Scientist: The target is the zinc-ribbon domain-containing protein from Candidatus Egerieicola, possibly just one domain of it: MGLDEIKDVAKDFADKAVAKTGEVVEVSKLRLELSKQQGRLRALYQKLGSSVYSMKEKDYEDPDLIDSLCQDITENLKLQKKLQGQIAALKKMAVCPVCGSRNPMDSVYCNQCGSRLKKEFEQPPETGSSSEESSSEE

The starting minibinder is: SVREEIIRVLEELKEAVKNGDKEKEKKLIKELREIIKDEDDPEMKEFLKHQADDIAELIEADDPENIIEIIEDLLEHLRA

Structure prediction before any mutation:
């Protein structure tokens, strides 16, 4: 094993660490946004419940308010599903061992460099992190 | 090691969040921030600082499910 091979292995580890760190940062930002939307949803449900209770107590109806709140709730639920999908997609990304680019987990070849990524097994439950091992040699 | 101490504190923080122990959550996030100061890799130190800030914000928002998910993602990253 020559010095150039050792440098290449060290660079590959550094590139994979940078790519994984960026994934974790982006996921945590998406989880924080998801948390904010979940709080907004709770407020919408609370307002819907209090509005309906007031309508019953005072014997009046306001169907436009109910429709507006339900529309806001529907939009919020769609946004939460989108955020959860973005989180899931990021966690299923595979890091190319050759160039370090991120690719969908089910990619056969790297979109950037064309290196083969697929492990030849059927879809395993999880392979989002780097799992290859470098041989240490003298 | 600093990373082993960070992992220990994150596990304890996860348990405190599951138990709803807010005083322990605040104590552990302070401890986590102090341990992060000892991280030698400046990129890892900055990353850990931002993760701790995100966790602290979620503790204030009282969102235990997202706190646990962030902690589990972070633990997976640190153990890789």
């Amino acid at each position: 094993m020559g010095l150039d091979e050792i440098k290449d292995v060290a660079k590959d580890f550094a590139d994979k660490a940078v790519a994984k760190t960026g994934e974790v940062v982006e996921v945590s930002k998406l989880r924080l946004e998801l948390s904010k939307q979940q709080g907004r949803l709770r407020a919408l449900y609370q307002k819907l419940g209090s509005s309906v209770y007031s309508m019953k107590e005072k014997d009046y109806e306001d169907p436009d308010l109910i429709d507006s709140l339900c529309q806001d709730i529907t939009e919020n639920l769609k946004l939460q599903k989108k955020l959860q999908g973005q989180i899931a997609a990021l966690k299923k990304m595979a890091v190319c061992p050759v160039c370090g680019s991120r690719n969908p987990m089910d990619s056969v070849y790297c979109n950037q460099c064309g290196s083969r990524l697929k492990k030849e097994f059927e879809q395993p439950p999880e392979t989002g992190s780097s799992s290859e091992e470098s041989s240490s040699e003298e | 090691s600093v990373r082993e101490e960070i992992i220990r504190v994150l596990e304890e923080l996860k348990e405190a969040v599951k138990n709803g122990d807010k005083e322990k959550e605040k104590k552990l996030i302070k401890e986590l921030r102090e341990i992060i100061k000892d991280e030698d890799d400046p990129e890892m130190k900055e990353f850990l600082k931002h993760q701790a800030d995100d966790i602290a914000e979620l503790i204030e928002a009282d969102d235990p499910e997202n706190i646990i998910e962030i902690i589990e993602d972070l633990l997976e990253h640190l153990r890789a």

Colleague: Every structure and binding outcome here is predicted, and none is measured.

Scientist: The first round changes the binder's alanine 61 to glutamate and isoleucine 70 to leucine. What do the original residues touch?

Colleague: That is unclear, since the starting design has no reliable placement on the target. Predicted binding is unchanged. The variant doesn't settle anywhere either, so the starting design remains our template.

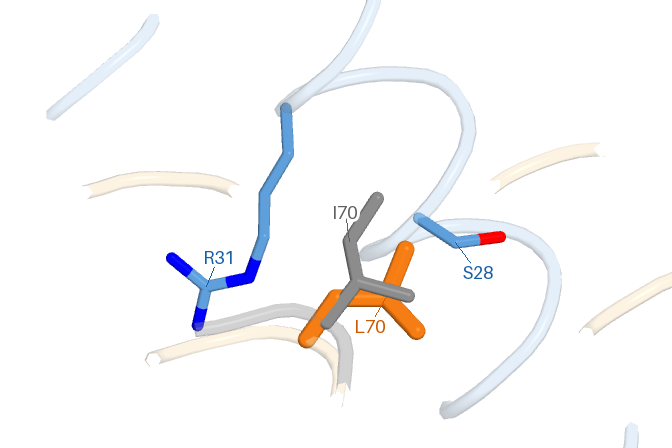
Isoleucine 70 to leucine near the target's Ser28 and Arg31, with the old side chain gray, the new one orange and target residues blue. The close-ups each come from a single predicted structure, whose polar contacts are dashed; only those that persist from model to model count as bonds in the text.

Scientist: What about isoleucine 70 to threonine alone, in helix 4 of that same unplaced binder?

Colleague: Computed binding goes up, and this becomes the template. The binder now takes a defined position, with Thr70 grazing the target's Ser28 and Arg31. A small polar side chain may suit those polar neighbors better than a greasy one, though such light contact explains little.

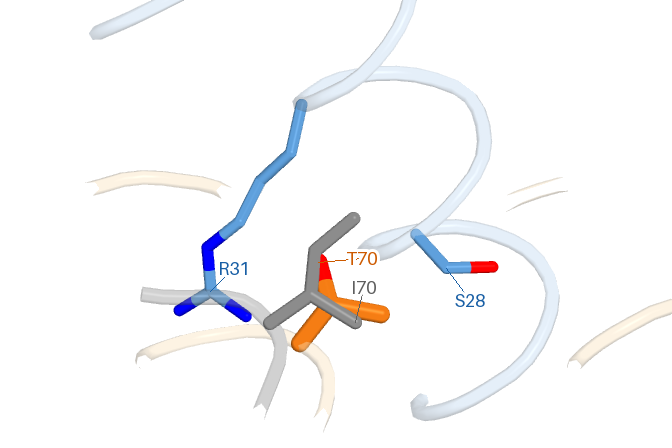
Isoleucine 70 to threonine, with the target's Ser28 and Arg31.

Scientist: Next come phenylalanine 47 to valine and threonine 70 to tryptophan.

Colleague: Phe47, in helix 3, rests on the target's Thr21, Val24 and Val25, while Thr70 makes that light contact. The pair underperforms in silico, and the placement becomes uncertain. Valine may underfill the hydrophobic patch, or tryptophan may crowd its neighbors; the two effects can't be separated.

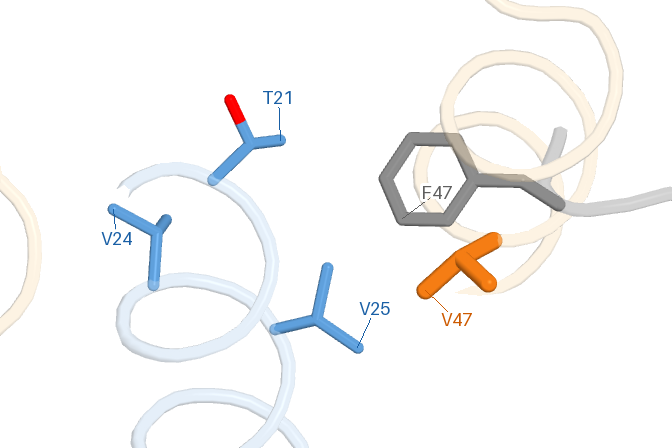
Phenylalanine 47 to valine, with the target's Thr21, Val24 and Val25.

Scientist: And leucine 58 to phenylalanine?

Colleague: Leu58, also in helix 3, lies against the target's Leu32. The result is a large predicted loss, with no dependable docking. Both side chains are hydrophobic, so shape is the likely problem: a rigid ring may not fit where a branched leucine does.

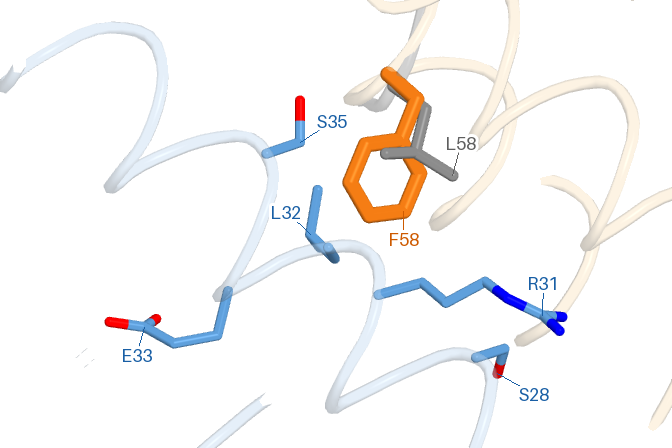
Leucine 58 to phenylalanine, overlaid on the earlier pose, with the target's Ser28, Arg31, Leu32, Glu33 and Ser35.

Scientist: How about aspartate 54 to glutamate with glutamate 76 to methionine?

Colleague: Asp54 hydrogen-bonds to the target's Ser28, and Glu76 just brushes the target's Lys20. This variant is predicted to bind more weakly and finds no clear position. The longer side chain at 54 could be hard to accommodate, or losing a negative charge near the lysine could matter.

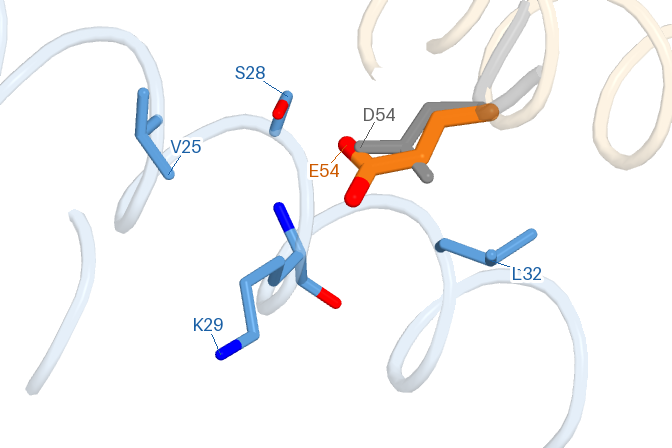
Aspartate 54 to glutamate, overlaid on the earlier pose, with the target's Val25, Ser28, Lys29 and Leu32.

Scientist: What does aspartate 73 to glutamate do?

Colleague: Asp73, in helix 4, forms salt bridges with the target's Arg31 and Lys91. Predicted binding is unchanged, so the template stays. The binder sits differently, though, with Glu73 leaning on the target's Lys29 and pairing with its charge. One ionic arrangement seems to substitute for another.

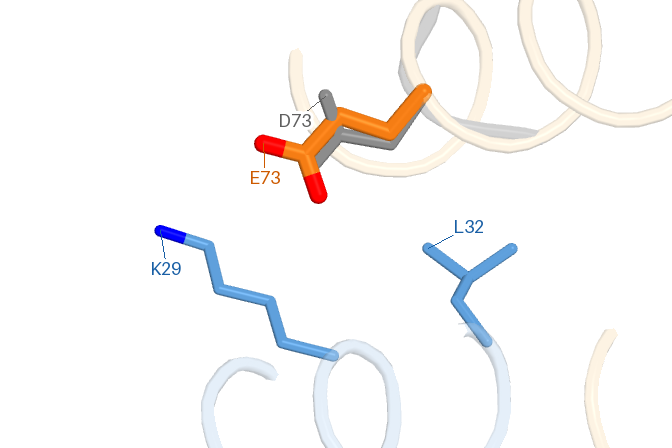
Aspartate 73 to glutamate, the old binder overlaid on the new pose, with the target's Lys29 and Leu32.

Scientist: Now histidine 50 to glutamine, in helix 3.

Colleague: His50 has no consistent contact with the target. Predicted binding is improved, and Gln50 joins the template. It lies against the target's Val25, so a flexible side chain may reach a surface that the stiffer ring misses.

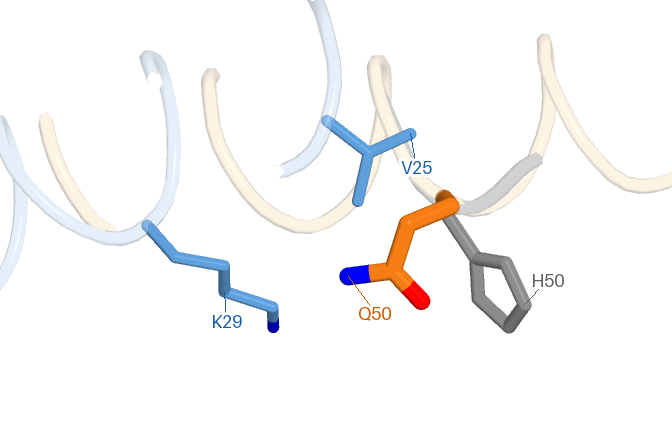
Histidine 50 to glutamine, the old binder overlaid on the new pose, with the target's Val25 and Lys29.

Scientist: With Gln50 in place, how does leucine 58 to phenylalanine fare?

Colleague: Leu58 still meets the target's Leu32. Computed binding goes down sharply, and the docking is again unresolved. Seeing this in both templates strengthens the inference that the ring is a poor fit here.

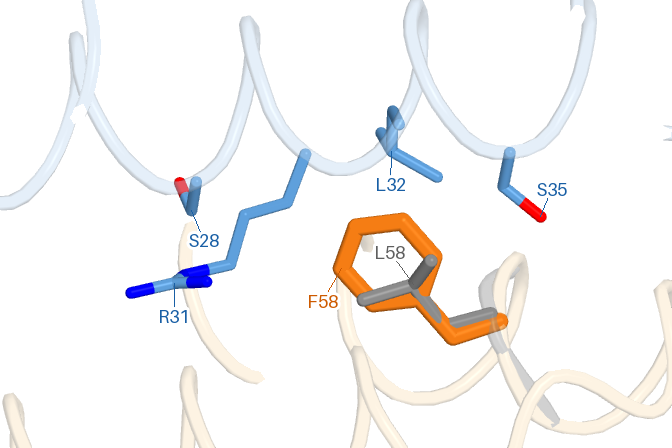
Leucine 58 to phenylalanine, overlaid on the earlier pose, with the target's Ser28, Arg31, Leu32 and Ser35.

Scientist: Then aspartate 63 to leucine, together with glutamate 69 to serine?

Colleague: Asp63, in a loop, sits against the target's Ser35 and hydrogen-bonds to it. Glu69, in helix 4, lies along the target's Arg31 and forms a salt bridge. Predicted binding is greatly reduced, with no trustworthy placement. Leucine's side chain can't hydrogen-bond and serine is short and uncharged, so either replacement could be responsible.

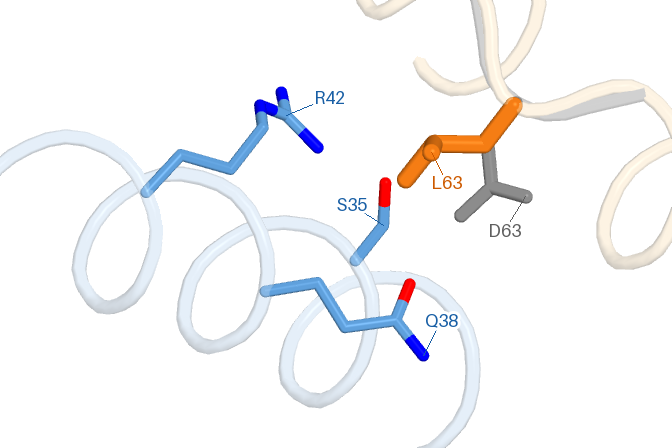
Aspartate 63 to leucine, overlaid on the earlier pose, with the target's Ser35, Gln38 and Arg42.

Scientist: What happens with aspartate 73 to tryptophan?

Colleague: Asp73 holds its salt bridges to the target's Arg31 and Lys91. The replacement gives a predicted loss. The binder shifts, and Trp73 spreads over the target's Val25, Ser28, Lys29 and Leu32. That packing apparently doesn't repay the missing charge, which glutamate retains.

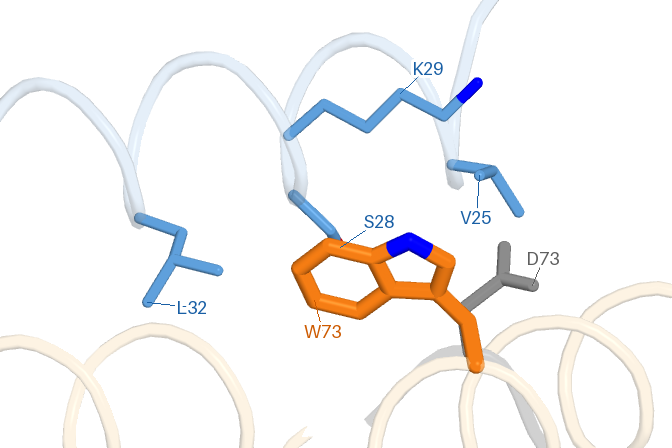
Aspartate 73 to tryptophan, the old binder overlaid on the new pose, with the target's Val25, Ser28, Lys29 and Leu32.

Scientist: And phenylalanine 47 to tyrosine?

Colleague: Phe47 covers the target's Thr21, Val24 and Val25. The variant is predicted to bind far more weakly and has no settled position. Tyrosine adds only a hydroxyl, but that group may be crowded or lack a hydrogen-bond partner on this mostly nonpolar patch.

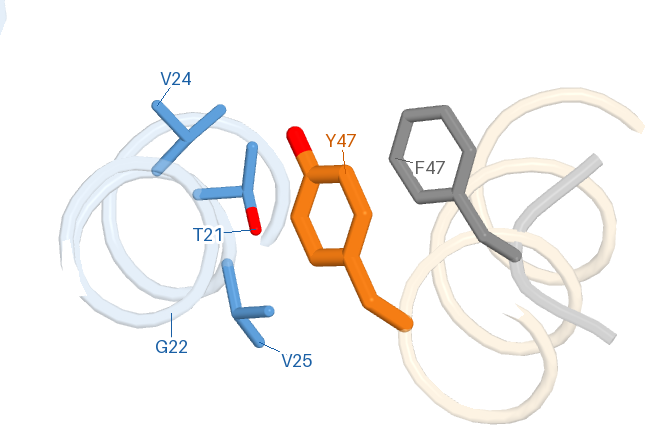
Phenylalanine 47 to tyrosine, with the target's Thr21, Gly22, Val24 and Val25.

Scientist: Suppose phenylalanine 47 to tyrosine comes with aspartate 54 to asparagine.

Colleague: Phe47 has the same partners. In this template, Asp54 contacts the target's Ser28, Lys29 and Leu32, hydrogen-bonding to the serine and forming a salt bridge with the lysine. The pair badly underperforms in silico, without a reliable placement. Tyrosine alone does that too, so we learn only that asparagine doesn't rescue it.

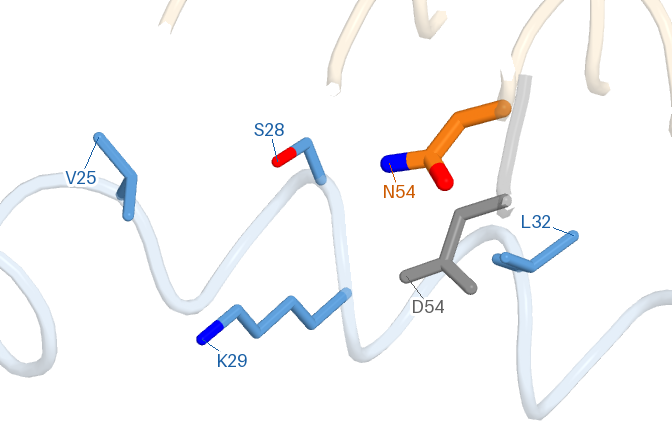
Aspartate 54 to asparagine, with the target's Val25, Ser28, Lys29 and Leu32.

Scientist: What about phenylalanine 47 to histidine?

Colleague: The starting point is again Phe47 on the target's Thr21, Val24 and Val25. Computed binding goes down steeply, and no clear docking emerges. Histidine is aromatic but smaller and more polar. Taken with the tyrosine and valine variants, this suggests the patch needs a large, wholly nonpolar side chain.

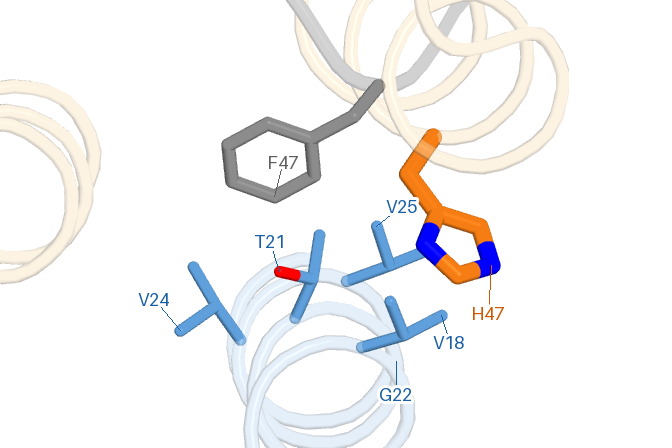
Phenylalanine 47 to histidine, with the target's Val18, Thr21, Gly22, Val24 and Val25.

Scientist: The next round pairs aspartate 54 to alanine with glutamate 57 to glutamine.

Colleague: Asp54 has its hydrogen bond to the target's Ser28, its salt bridge to Lys29 and its contact with Leu32. Glu57 also rests on that leucine. Together they give a large predicted gain, and both enter the template. Ala54 and Gln57 each touch the target's Leu32, and the binder's Gln50 now hydrogen-bonds to the target's Ser28. Removing charge around an exposed leucine may be worth more than the salt bridge, although neither replacement can be credited alone.

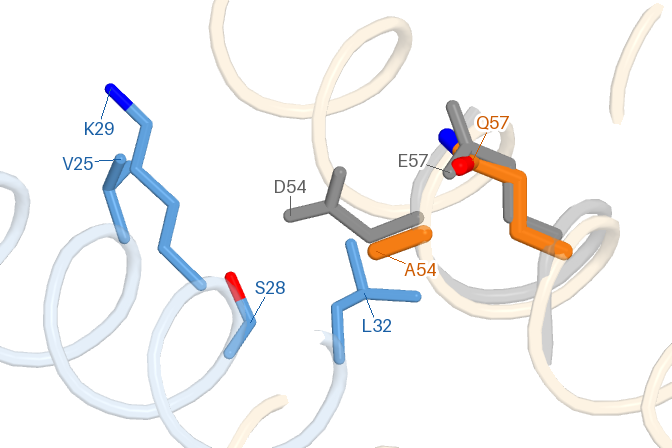
Aspartate 54 to alanine and glutamate 57 to glutamine, with the target's Val25, Ser28, Lys29 and Leu32.

Scientist: How does isoleucine 6 to alanine turn out?

Colleague: Ile6, in helix 1, makes no lasting contact with the target. Predicted binding is unchanged, and the template keeps its isoleucine. Ala6 makes none either, as expected for a position away from the interface.

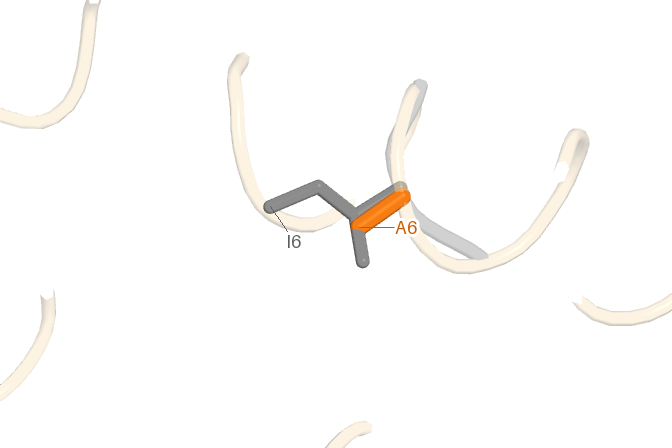
Isoleucine 6 to alanine, the old binder overlaid on the new pose, with no target residue near enough to draw.

Scientist: And glutamine 51 to aspartate?

Colleague: Gln51, in helix 3, hydrogen-bonds to the target's Ser28. Predicted binding is strongly reduced, and the binder's position becomes uncertain. Aspartate may be too short to keep that bond, and it would put a charge close to the target's Val24 and Val25.

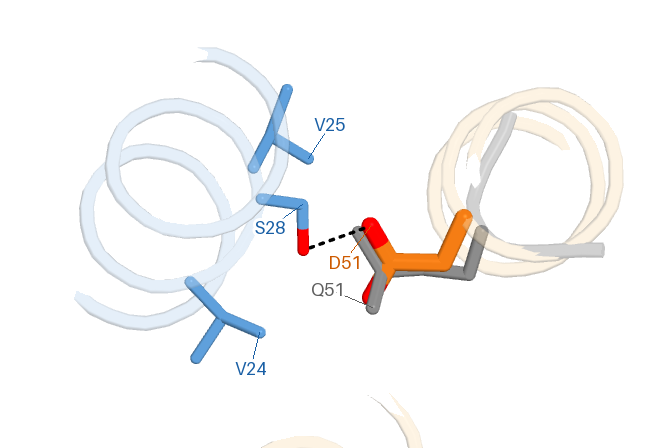
Glutamine 51 to aspartate, with the target's Val24, Val25 and Ser28.

Scientist: Now isoleucine 67 to serine and histidine 77 to alanine, both in helix 4.

Colleague: Ile67 has no regular target contact. His77 lies against the target's Lys20, Thr21 and Val24, and hydrogen-bonds to Thr21. The variant outperforms the template in silico and replaces it. Ser67 stays out of contact, and Ala77 touches only Lys20. However, the binder's Gln51 now reaches the target's Val24, and its Glu76 forms a salt bridge with the target's Lys20. Removing the ring may let the helices settle closer, but the serine could also contribute.

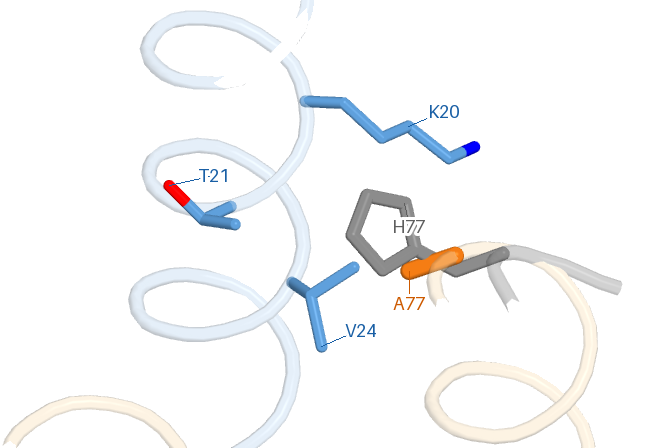
Histidine 77 to alanine, with the target's Lys20, Thr21 and Val24.

Scientist: Which design comes out best overall?

Colleague: That one, which carries Gln50, Ala54, Gln57, Ser67, Thr70 and Ala77. It has a confidently modelled interface and is predicted to bind far more tightly than the start: SVREEIIRVLEELKEAVKNGDKEKEKKLIKELREIIKDEDDPEMKEFLKQQADAIAQLIEADDPENSIETIEDLLEALRA

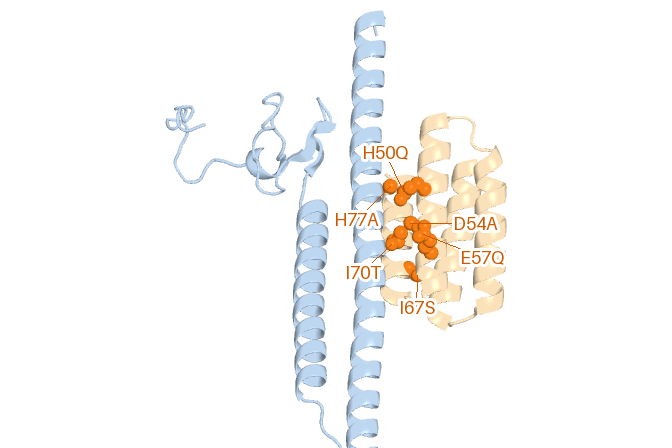
The whole final complex, with the target pale blue, the binder pale orange and side chains that differ from the start as orange spheres.

Scientist: So what does this target want from a binder?

Colleague: The predictions favor two helices laid against its helical surface. Binder helix 3 supplies uncharged contacts: Phe47 on the target's Thr21, Val24 and Val25, and Leu58 with Ala54 and Gln57 around the target's Leu32. Between those patches, the binder's Gln50 and Gln51 rest on the target's valines and hydrogen-bond to its Ser28.

The loop and helix 4 supply polar partners. The binder's Asp63 and Asn66 hydrogen-bond to the target's Ser35 and Gln38, respectively. Its acidic residues meet the target's basic ones: Glu69 with Arg31, Asp73 with Arg31 and Lys91, and Glu76 with Lys20. Small side chains are favored at binder positions 70 and 77, though the evidence for 77 comes from a paired replacement.

The predictions argue against polar rings at binder position 47, phenylalanine at 58, aspartate at 51, tryptophan at 73, and giving up the acids at 63 and 69 together. Overall, they favor close-fitting neutral side chains over the target's hydrophobic patches, with negative charge kept for the basic residues alongside.